Biochemist: The target is a DUF6933 domain-containing protein from Coriobacteriia.

Its sequence is: MEIGLTEVVRKMASAGTLPAAQEGELLFYWDLARVDFGQRKLLVASNAATRLCAITRMAAADWRHIDEVALRLVEDAVSCAGLDAARYLELAGEARLSKTHGRRALGCVNDLSRMLDPARIDMAEKLQWREMELLNCKLISKCAGHEGYGVPAERFAEDLRALIDRVE

The starting minibinder is: MNVSPELVAELARELKALLRREGGNPRAILRFSLRQMRDEGMDLEDLAAMKKQAGMSDADIDFALYAVVRWEQSQ

The two are predicted to dock like this:
């Protein structure tokens, strides 16, 4: 699994120089962006293939643990789609940090940043989850791994099923 | 897609006129979108196609679709 950091997130996490994104299965690649509203900071994870996403509030101390936070976001996104996150993480393998996964994937995470309104997102975990459900299960979106508009959770489920069918 | 390309084109012309009149006002765009869903049975893909034909940018379309879904969730 590969976790792409935008430049802002790289600096916040003090991650140093990152390797270029690898070619491979986009379903195993994620990109992270920071969203600001006033003094609030959110971290957004977006799947490079499907734009399936998760969000969390970031306190200053959380940036030192960006890899642990990123894994929780991936688990939350996959669980939000109604899928087995443990099974997905087994298939995806060990996480590594990288540069972002190309222009289309970066465009998806930038679109999420424009849609999120931290003043309307209560920072309680329940309401963050409700926003993820809206973005993943109700809204249609473009993504890098598919043509046209579609529901991210449905596309992720399709891609994961296709992957599992290939290995079993 | 729930509606014909001819209807999408007709409503795109109406939306284009609205955009000139209202200057891209998000509330006006939302009200127009919800009316087309109610009265014509347009789904989100129909709305996206209509907005594209009306000359909206992809970024503005994405935000407008998000506003629809958020409004529906609040009902």
């Amino acid at each position: 699994m590969e976790i792409g950091l935008t430049e802002v997130v790289r600096k916040m996490a003090s991650a140093g120089t990152l390797p270029a994104a690898q070619e491979g299965e986009l379903l195993f690649y994620w990109d992270l962006a920071r969203v600001d509203f006033g003094q609030r900071k959110l971290l957004v994870a977006s799947n490079a293939a499907t734009r399936l996403c998760a969000i969390t509030r970031m306190a200053a101390a959380d940036w030192r643990h960006i890899d642990e936070v990123a894994l929780r976001l991936v688990e939350d996104a996959v669980s939000c789609a109604g899928l087995d996150a443990a099974r997905y993480l087994e298939l995806a393998g060990e996480a590594r940090l990288s540069k972002t996964h190309g222009r289309r994937a970066l465009g998806c995470v930038n679109d999420l940043s424009r849609m999120l309104d931290p003043a309307r997102i209560d920072m309680a975990e329940k309401l963050q989850w409700r926003e993820m459900e809206l973005l993943n299960c109700k809204l249609i979106s473009k993504c890098a791994g598919h043509e046209g508009y579609g529901v991210p959770a449905e596309r992720f489920a399709e891609d994961l099923r296709a992957l599992i069918d290939r290995v079993e | 897609m729930n509606v014909s390309p001819e209807l999408v084109a007709e409503l795109a012309r109406e939306l284009k006129a609205l955009l000139r009149r209202e200057g891209g006002n998000p509330r006006a765009i939302l009200r127009f979108s919800l009316r087309q869903m109610r009265d014509e049975g347009m789904d989100l893909e129909d709305l996206a196609a209509m907005k594209k034909q009306a000359g909206m940018s992809d970024a503005d379309i994405d935000f407008a679709l998000y506003a629809v879904v958020r409004w529906e969730q609040s009902q």

Structural biologist: All structures and binding changes here are computed, not measured, and reflect how a prediction model rates each variant's interface.

Biochemist: What does the first trial, F63Q, do to the binder?

Structural biologist: It is predicted to be harmless, with no real gain. Phe63 on helix 4 only grazes the target's Arg114 and Met115, as does glutamine, so the ring seems to contribute little. The starting design remains the parent, the best so far on which each replacement is made.

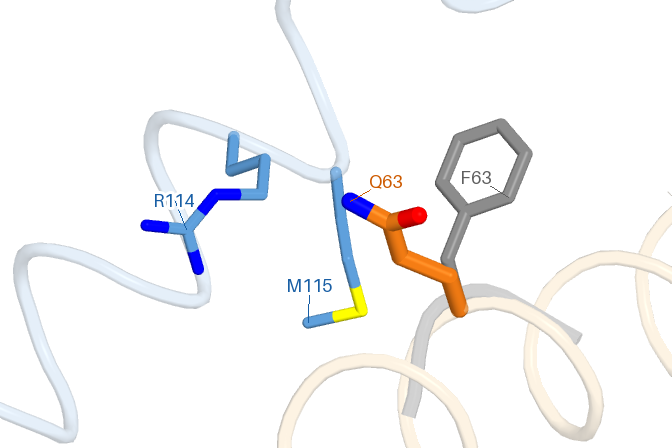
F63Q near target Arg114 and Met115, with the old side chain gray, the new one orange and target residues blue. Only one of the repeated predictions is pictured each time, with dashes for its possible hydrogen bonds; some don't hold up in repeat predictions, and the text doesn't count them.

Biochemist: How does L65A fare?

Structural biologist: It is predicted to be very harmful. Leu65, also on helix 4, rests against the target's Ile140 and Tyr149, whereas the alanine variant cannot be placed reliably. A methyl group is probably too short to cover those loop residues.

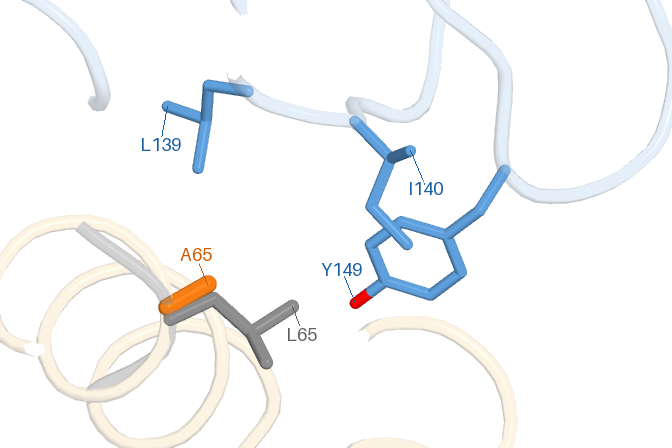
L65A laid onto the parent's pose, with target Leu139, Ile140 and Tyr149.

Biochemist: And D62M?

Structural biologist: Harmless in the prediction, but no better, so aspartate stays. Asp62 on helix 4 hydrogen-bonds to target Tyr149 but lies near the target's similarly charged Asp111. Methionine instead touches target Met115, Leu139, Ser141 and Tyr149. The binder's Asp58 takes over the hydrogen bond, while its Arg70 loses contact with target Arg120. The gains and losses may cancel.

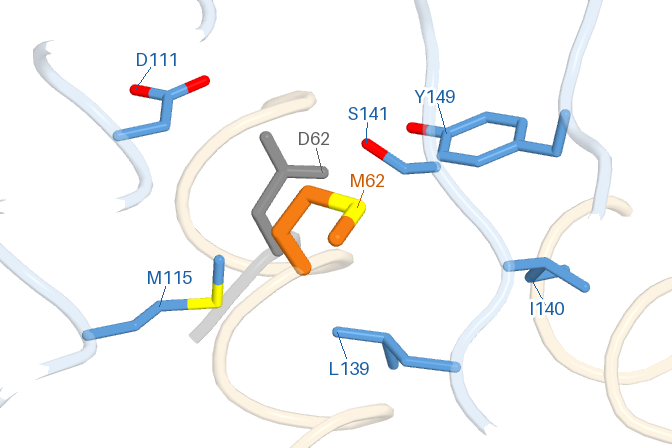
D62M among target Asp111, Met115, Leu139, Ser141 and Tyr149.

Biochemist: What about L65Y?

Structural biologist: That replacement is predicted to be severely harmful. Leucine's fit against target Ile140 and Tyr149 gives way to an uncertain binding arrangement, so there are no new contacts to interpret. A rigid ring with a polar tip may not fit here.

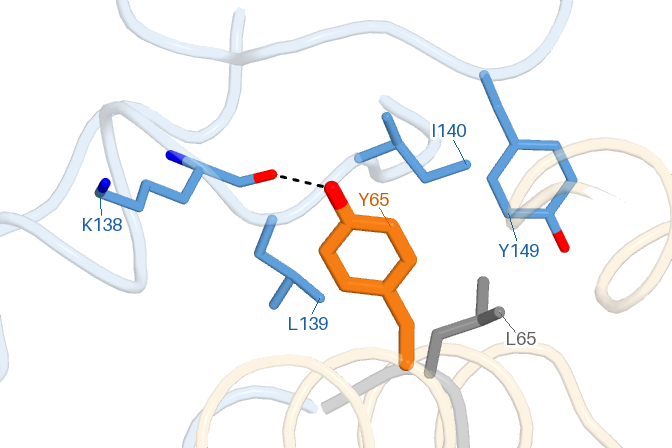
L65Y with target Lys138, Leu139, Ile140 and Tyr149.

Biochemist: What happens with Q73D?

Structural biologist: It is predicted to be very helpful, and this variant becomes the parent. Gln73 on helix 4 lies against Arg130 and Leu134 in a target helix. Aspartate keeps the leucine contact and forms a salt bridge with Arg130. Pairing those opposite charges likely outweighs the binder's Tyr66 slipping off Leu134.

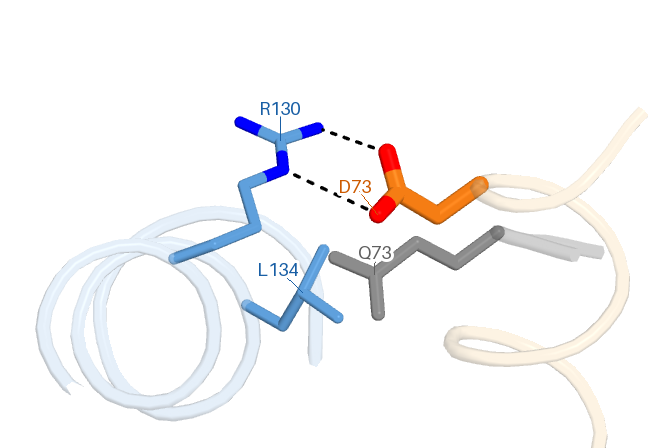
Q73D beside target Arg130 and Leu134.

Biochemist: Where does A48T come out?

Structural biologist: The prediction is that it's harmful. Ala48 on helix 3 sits against target Tyr149, and so does threonine, so the contacts don't explain the loss. Threonine branches close to the backbone, which may suit a helix or a tight space less well.

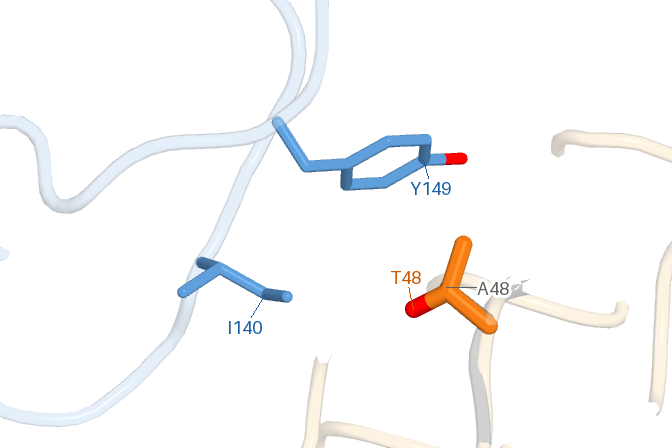
A48T next to target Ile140 and Tyr149.

Biochemist: K52E reverses a charge. What follows?

Structural biologist: The reversal is predicted to be helpful. Lys52 on helix 3 holds a positive charge near the target's Lys142, and glutamate turns that likely repulsion into a salt bridge. Glu52 joins Asp73 in the parent.

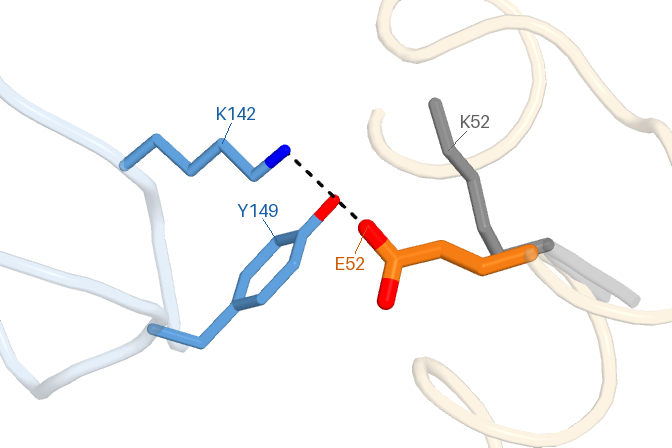
K52E with target Lys142 and Tyr149.

Biochemist: And lengthening an acid, with D58E?

Structural biologist: That is predicted to be harmless, though it isn't kept. Either acid at this helix 4 position leans on target Lys142 and forms a salt bridge with it, so the extra length seems tolerated. The binder's Asp60 also pairs with target Arg114, without evident benefit.

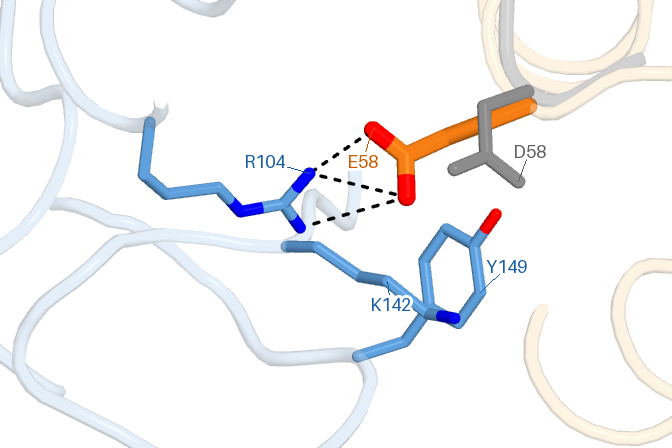
D58E near target Arg104, Lys142 and Tyr149.

Biochemist: What does A48H give?

Structural biologist: A strongly harmful result in the model. Histidine retains alanine's contact with target Tyr149 and even adds a hydrogen bond to it, but the binder's Glu52 loses its salt bridge to target Lys142. The larger side chain may disturb the surrounding fit by more than one hydrogen bond can repay.

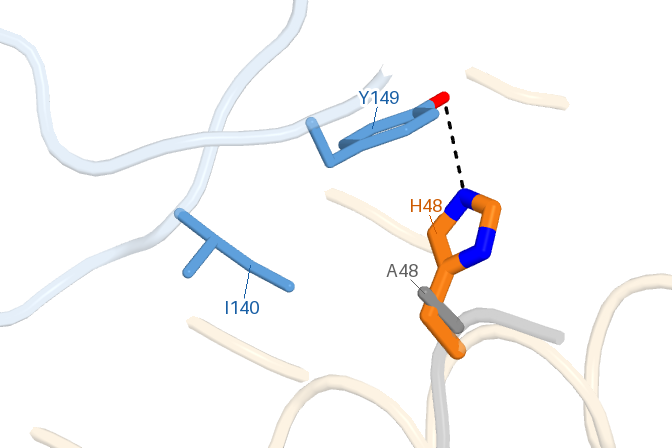
A48H beside target Ile140 and Tyr149.

Biochemist: How about L65F?

Structural biologist: It is predicted to be very harmful. In this parent Leu65 rests on target Ile140. Phenylalanine reaches the target's Leu139 and Tyr149 as well, but the binder's Tyr66 comes off Leu139. Since tyrosine also does badly, the trouble is probably the ring's bulk or shape, with or without a hydroxyl.

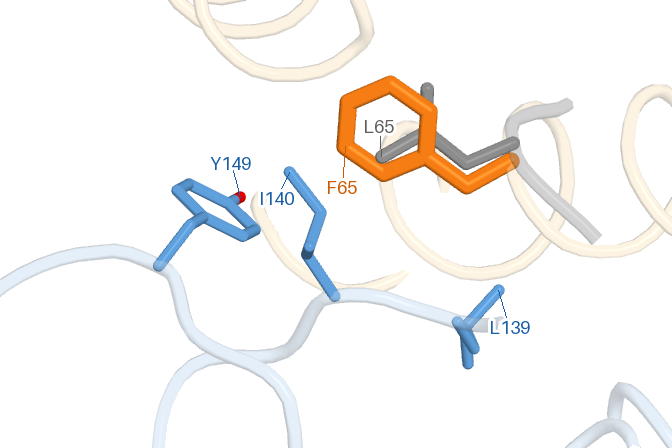
L65F with target Leu139, Ile140 and Tyr149.

Biochemist: What is the outcome for V69Y?

Structural biologist: Highly harmful, according to the prediction. Val69 on helix 4 nestles among target Leu134, Lys138 and Leu139, and with tyrosine the model finds no dependable way to dock the binder. A space that suits compact valine may have no room for the ring.

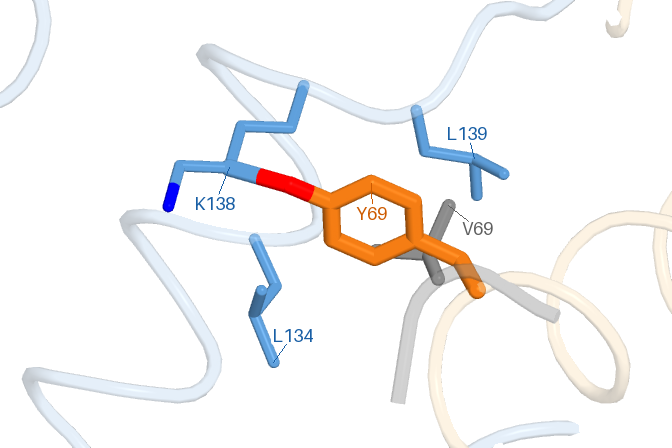
V69Y among target Leu134, Lys138 and Leu139.

Biochemist: And removing a charge, with R70Q?

Structural biologist: It is predicted to be harmless and leaves the parent as it is. Arg70 on helix 4 touches the target's Arg120, positive against positive. Glutamine only brushes target Arg120, Glu131 and Leu134, so any relief from repulsion may be offset by lost packing.

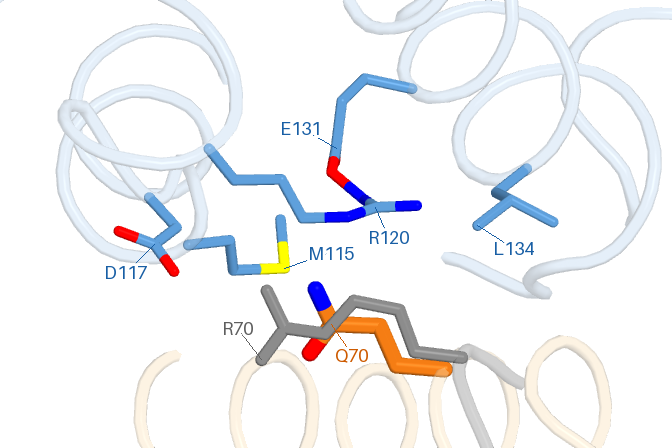
R70Q near target Asp117, Arg120, Glu131 and Leu134.

Biochemist: What comes of E45Y?

Structural biologist: This replacement is predicted to be helpful and is carried forward. Glu45 on helix 3 hardly reaches target Ile140 and Tyr149, while tyrosine lies against both and against Gly150. A broad ring plausibly suits that largely nonpolar loop surface better than a carboxylate. Elsewhere, binder Asp60 pairs with target Arg114, and binder Tyr66 regains target Leu134.

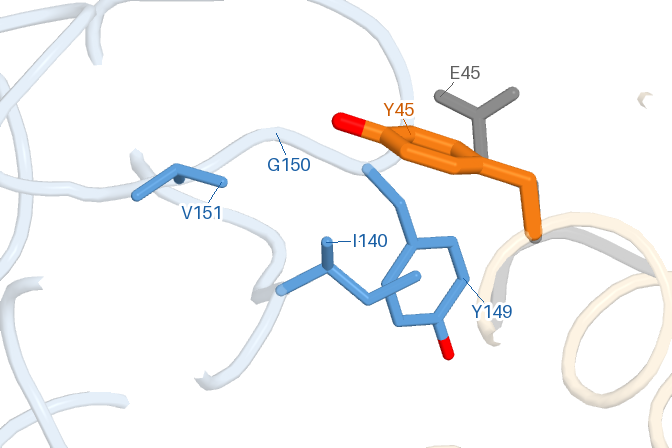
E45Y with target Ile140, Tyr149, Gly150 and Val151.

Biochemist: What does L65A do in this parent?

Structural biologist: It is again predicted to be harmful, though less severely. Leucine's contact with target Ile140 disappears, and alanine merely skims target Leu139. The replacements gathered since the earlier trial may together cushion the loss.

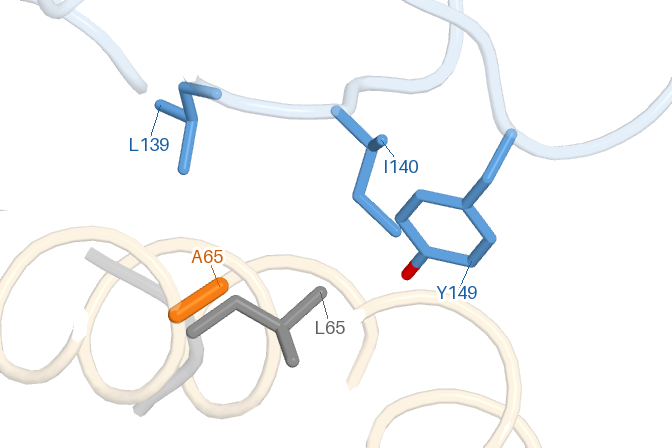
L65A beside target Leu139, Ile140 and Tyr149.

Biochemist: How does the charge reversal D60R turn out?

Structural biologist: The model finds it harmless, with no advantage, so Asp60 stays. This helix 4 position loses its salt bridge with target Arg114, and arginine finds no lasting partner. Meanwhile binder Arg70 pairs with target Asp117. Either that compensates or the original bridge matters little.

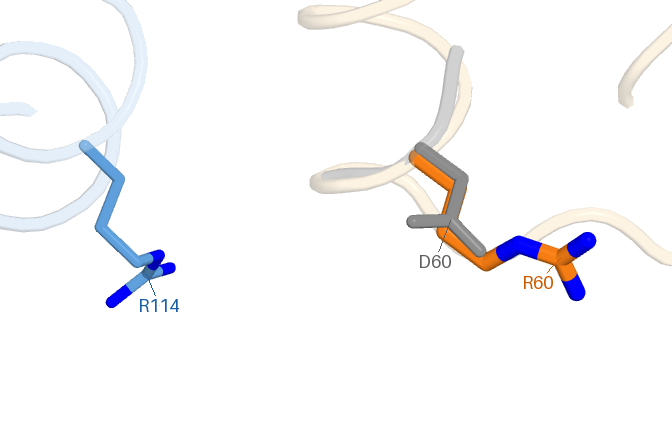
D60R near target Arg114.

Biochemist: And A48I?

Structural biologist: Isoleucine is predicted to be harmful. It touches target Ile140 as well as alanine's partner Tyr149, but the binder's Glu52, Asp62 and Leu65 lose their respective contacts with target Lys142, Met115 and Ile140. New links from Asp62 to target Tyr149 and from binder Arg70 to target Asp117 apparently don't make up for that. All three larger residues tried here do worse than alanine, which suggests limited room.

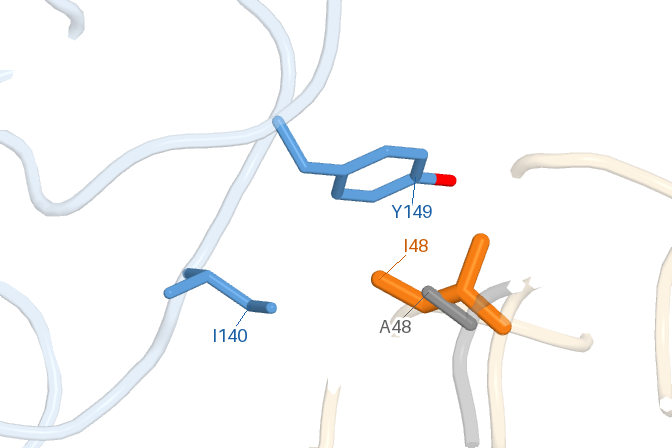
A48I next to target Ile140 and Tyr149.

Biochemist: What about Y45F?

Structural biologist: It is predicted to be harmless, and the parent keeps tyrosine. Phenylalanine covers the same target residues, Ile140, Tyr149 and Gly150, while binder Asp62 comes up against target Asp111. That points to the ring as the useful part, with the hydroxyl dispensable.

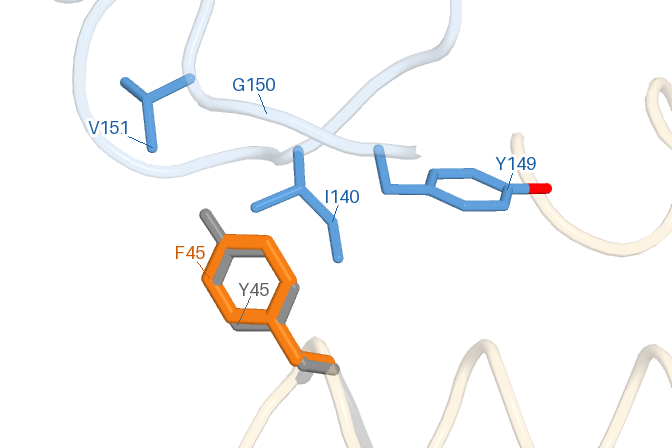
Y45F with target Ile140, Tyr149, Gly150 and Val151.

Biochemist: Which design ranks best overall?

Structural biologist: The one carrying E45Y+K52E+Q73D, whose predicted interface is confident and far better than the starting design's.

Its sequence is: MNVSPELVAELARELKALLRREGGNPRAILRFSLRQMRDEGMDLYDLAAMKEQAGMSDADIDFALYAVVRWEDSQ

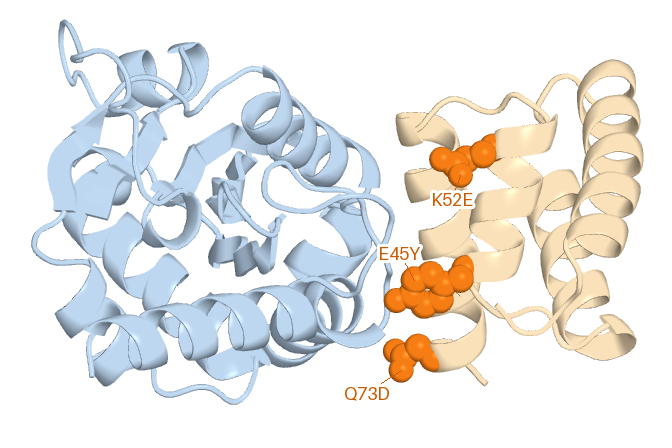
The final complex, with the target pale blue, the binder pale orange and the side chains that differ from the start as orange spheres.

Biochemist: So what does this target want from a binder?

Structural biologist: The predictions favor a closely fitted nonpolar center on helices 3 and 4. The binder's Leu65 meets target Ile140, its Val69 fits by target Leu134, Lys138 and Leu139, and its small Ala48 lies against target Tyr149. An aromatic ring at 45, tyrosine or phenylalanine, extends that cover to target Gly150. Binder Leu44 and Tyr66 also sit in the interface, though no trial tests them.

Around that center, the predictions favor acids at binder positions 73 and 52, facing target Arg130 and Lys142, and accept either acid at 58. Positions 60, 62, 63 and 70 each tolerate the replacement tried. What the predictions disfavor is enlarging Ala48, shrinking Leu65, or putting an aromatic ring at 65 or 69, even where a bigger side chain touches more of the target.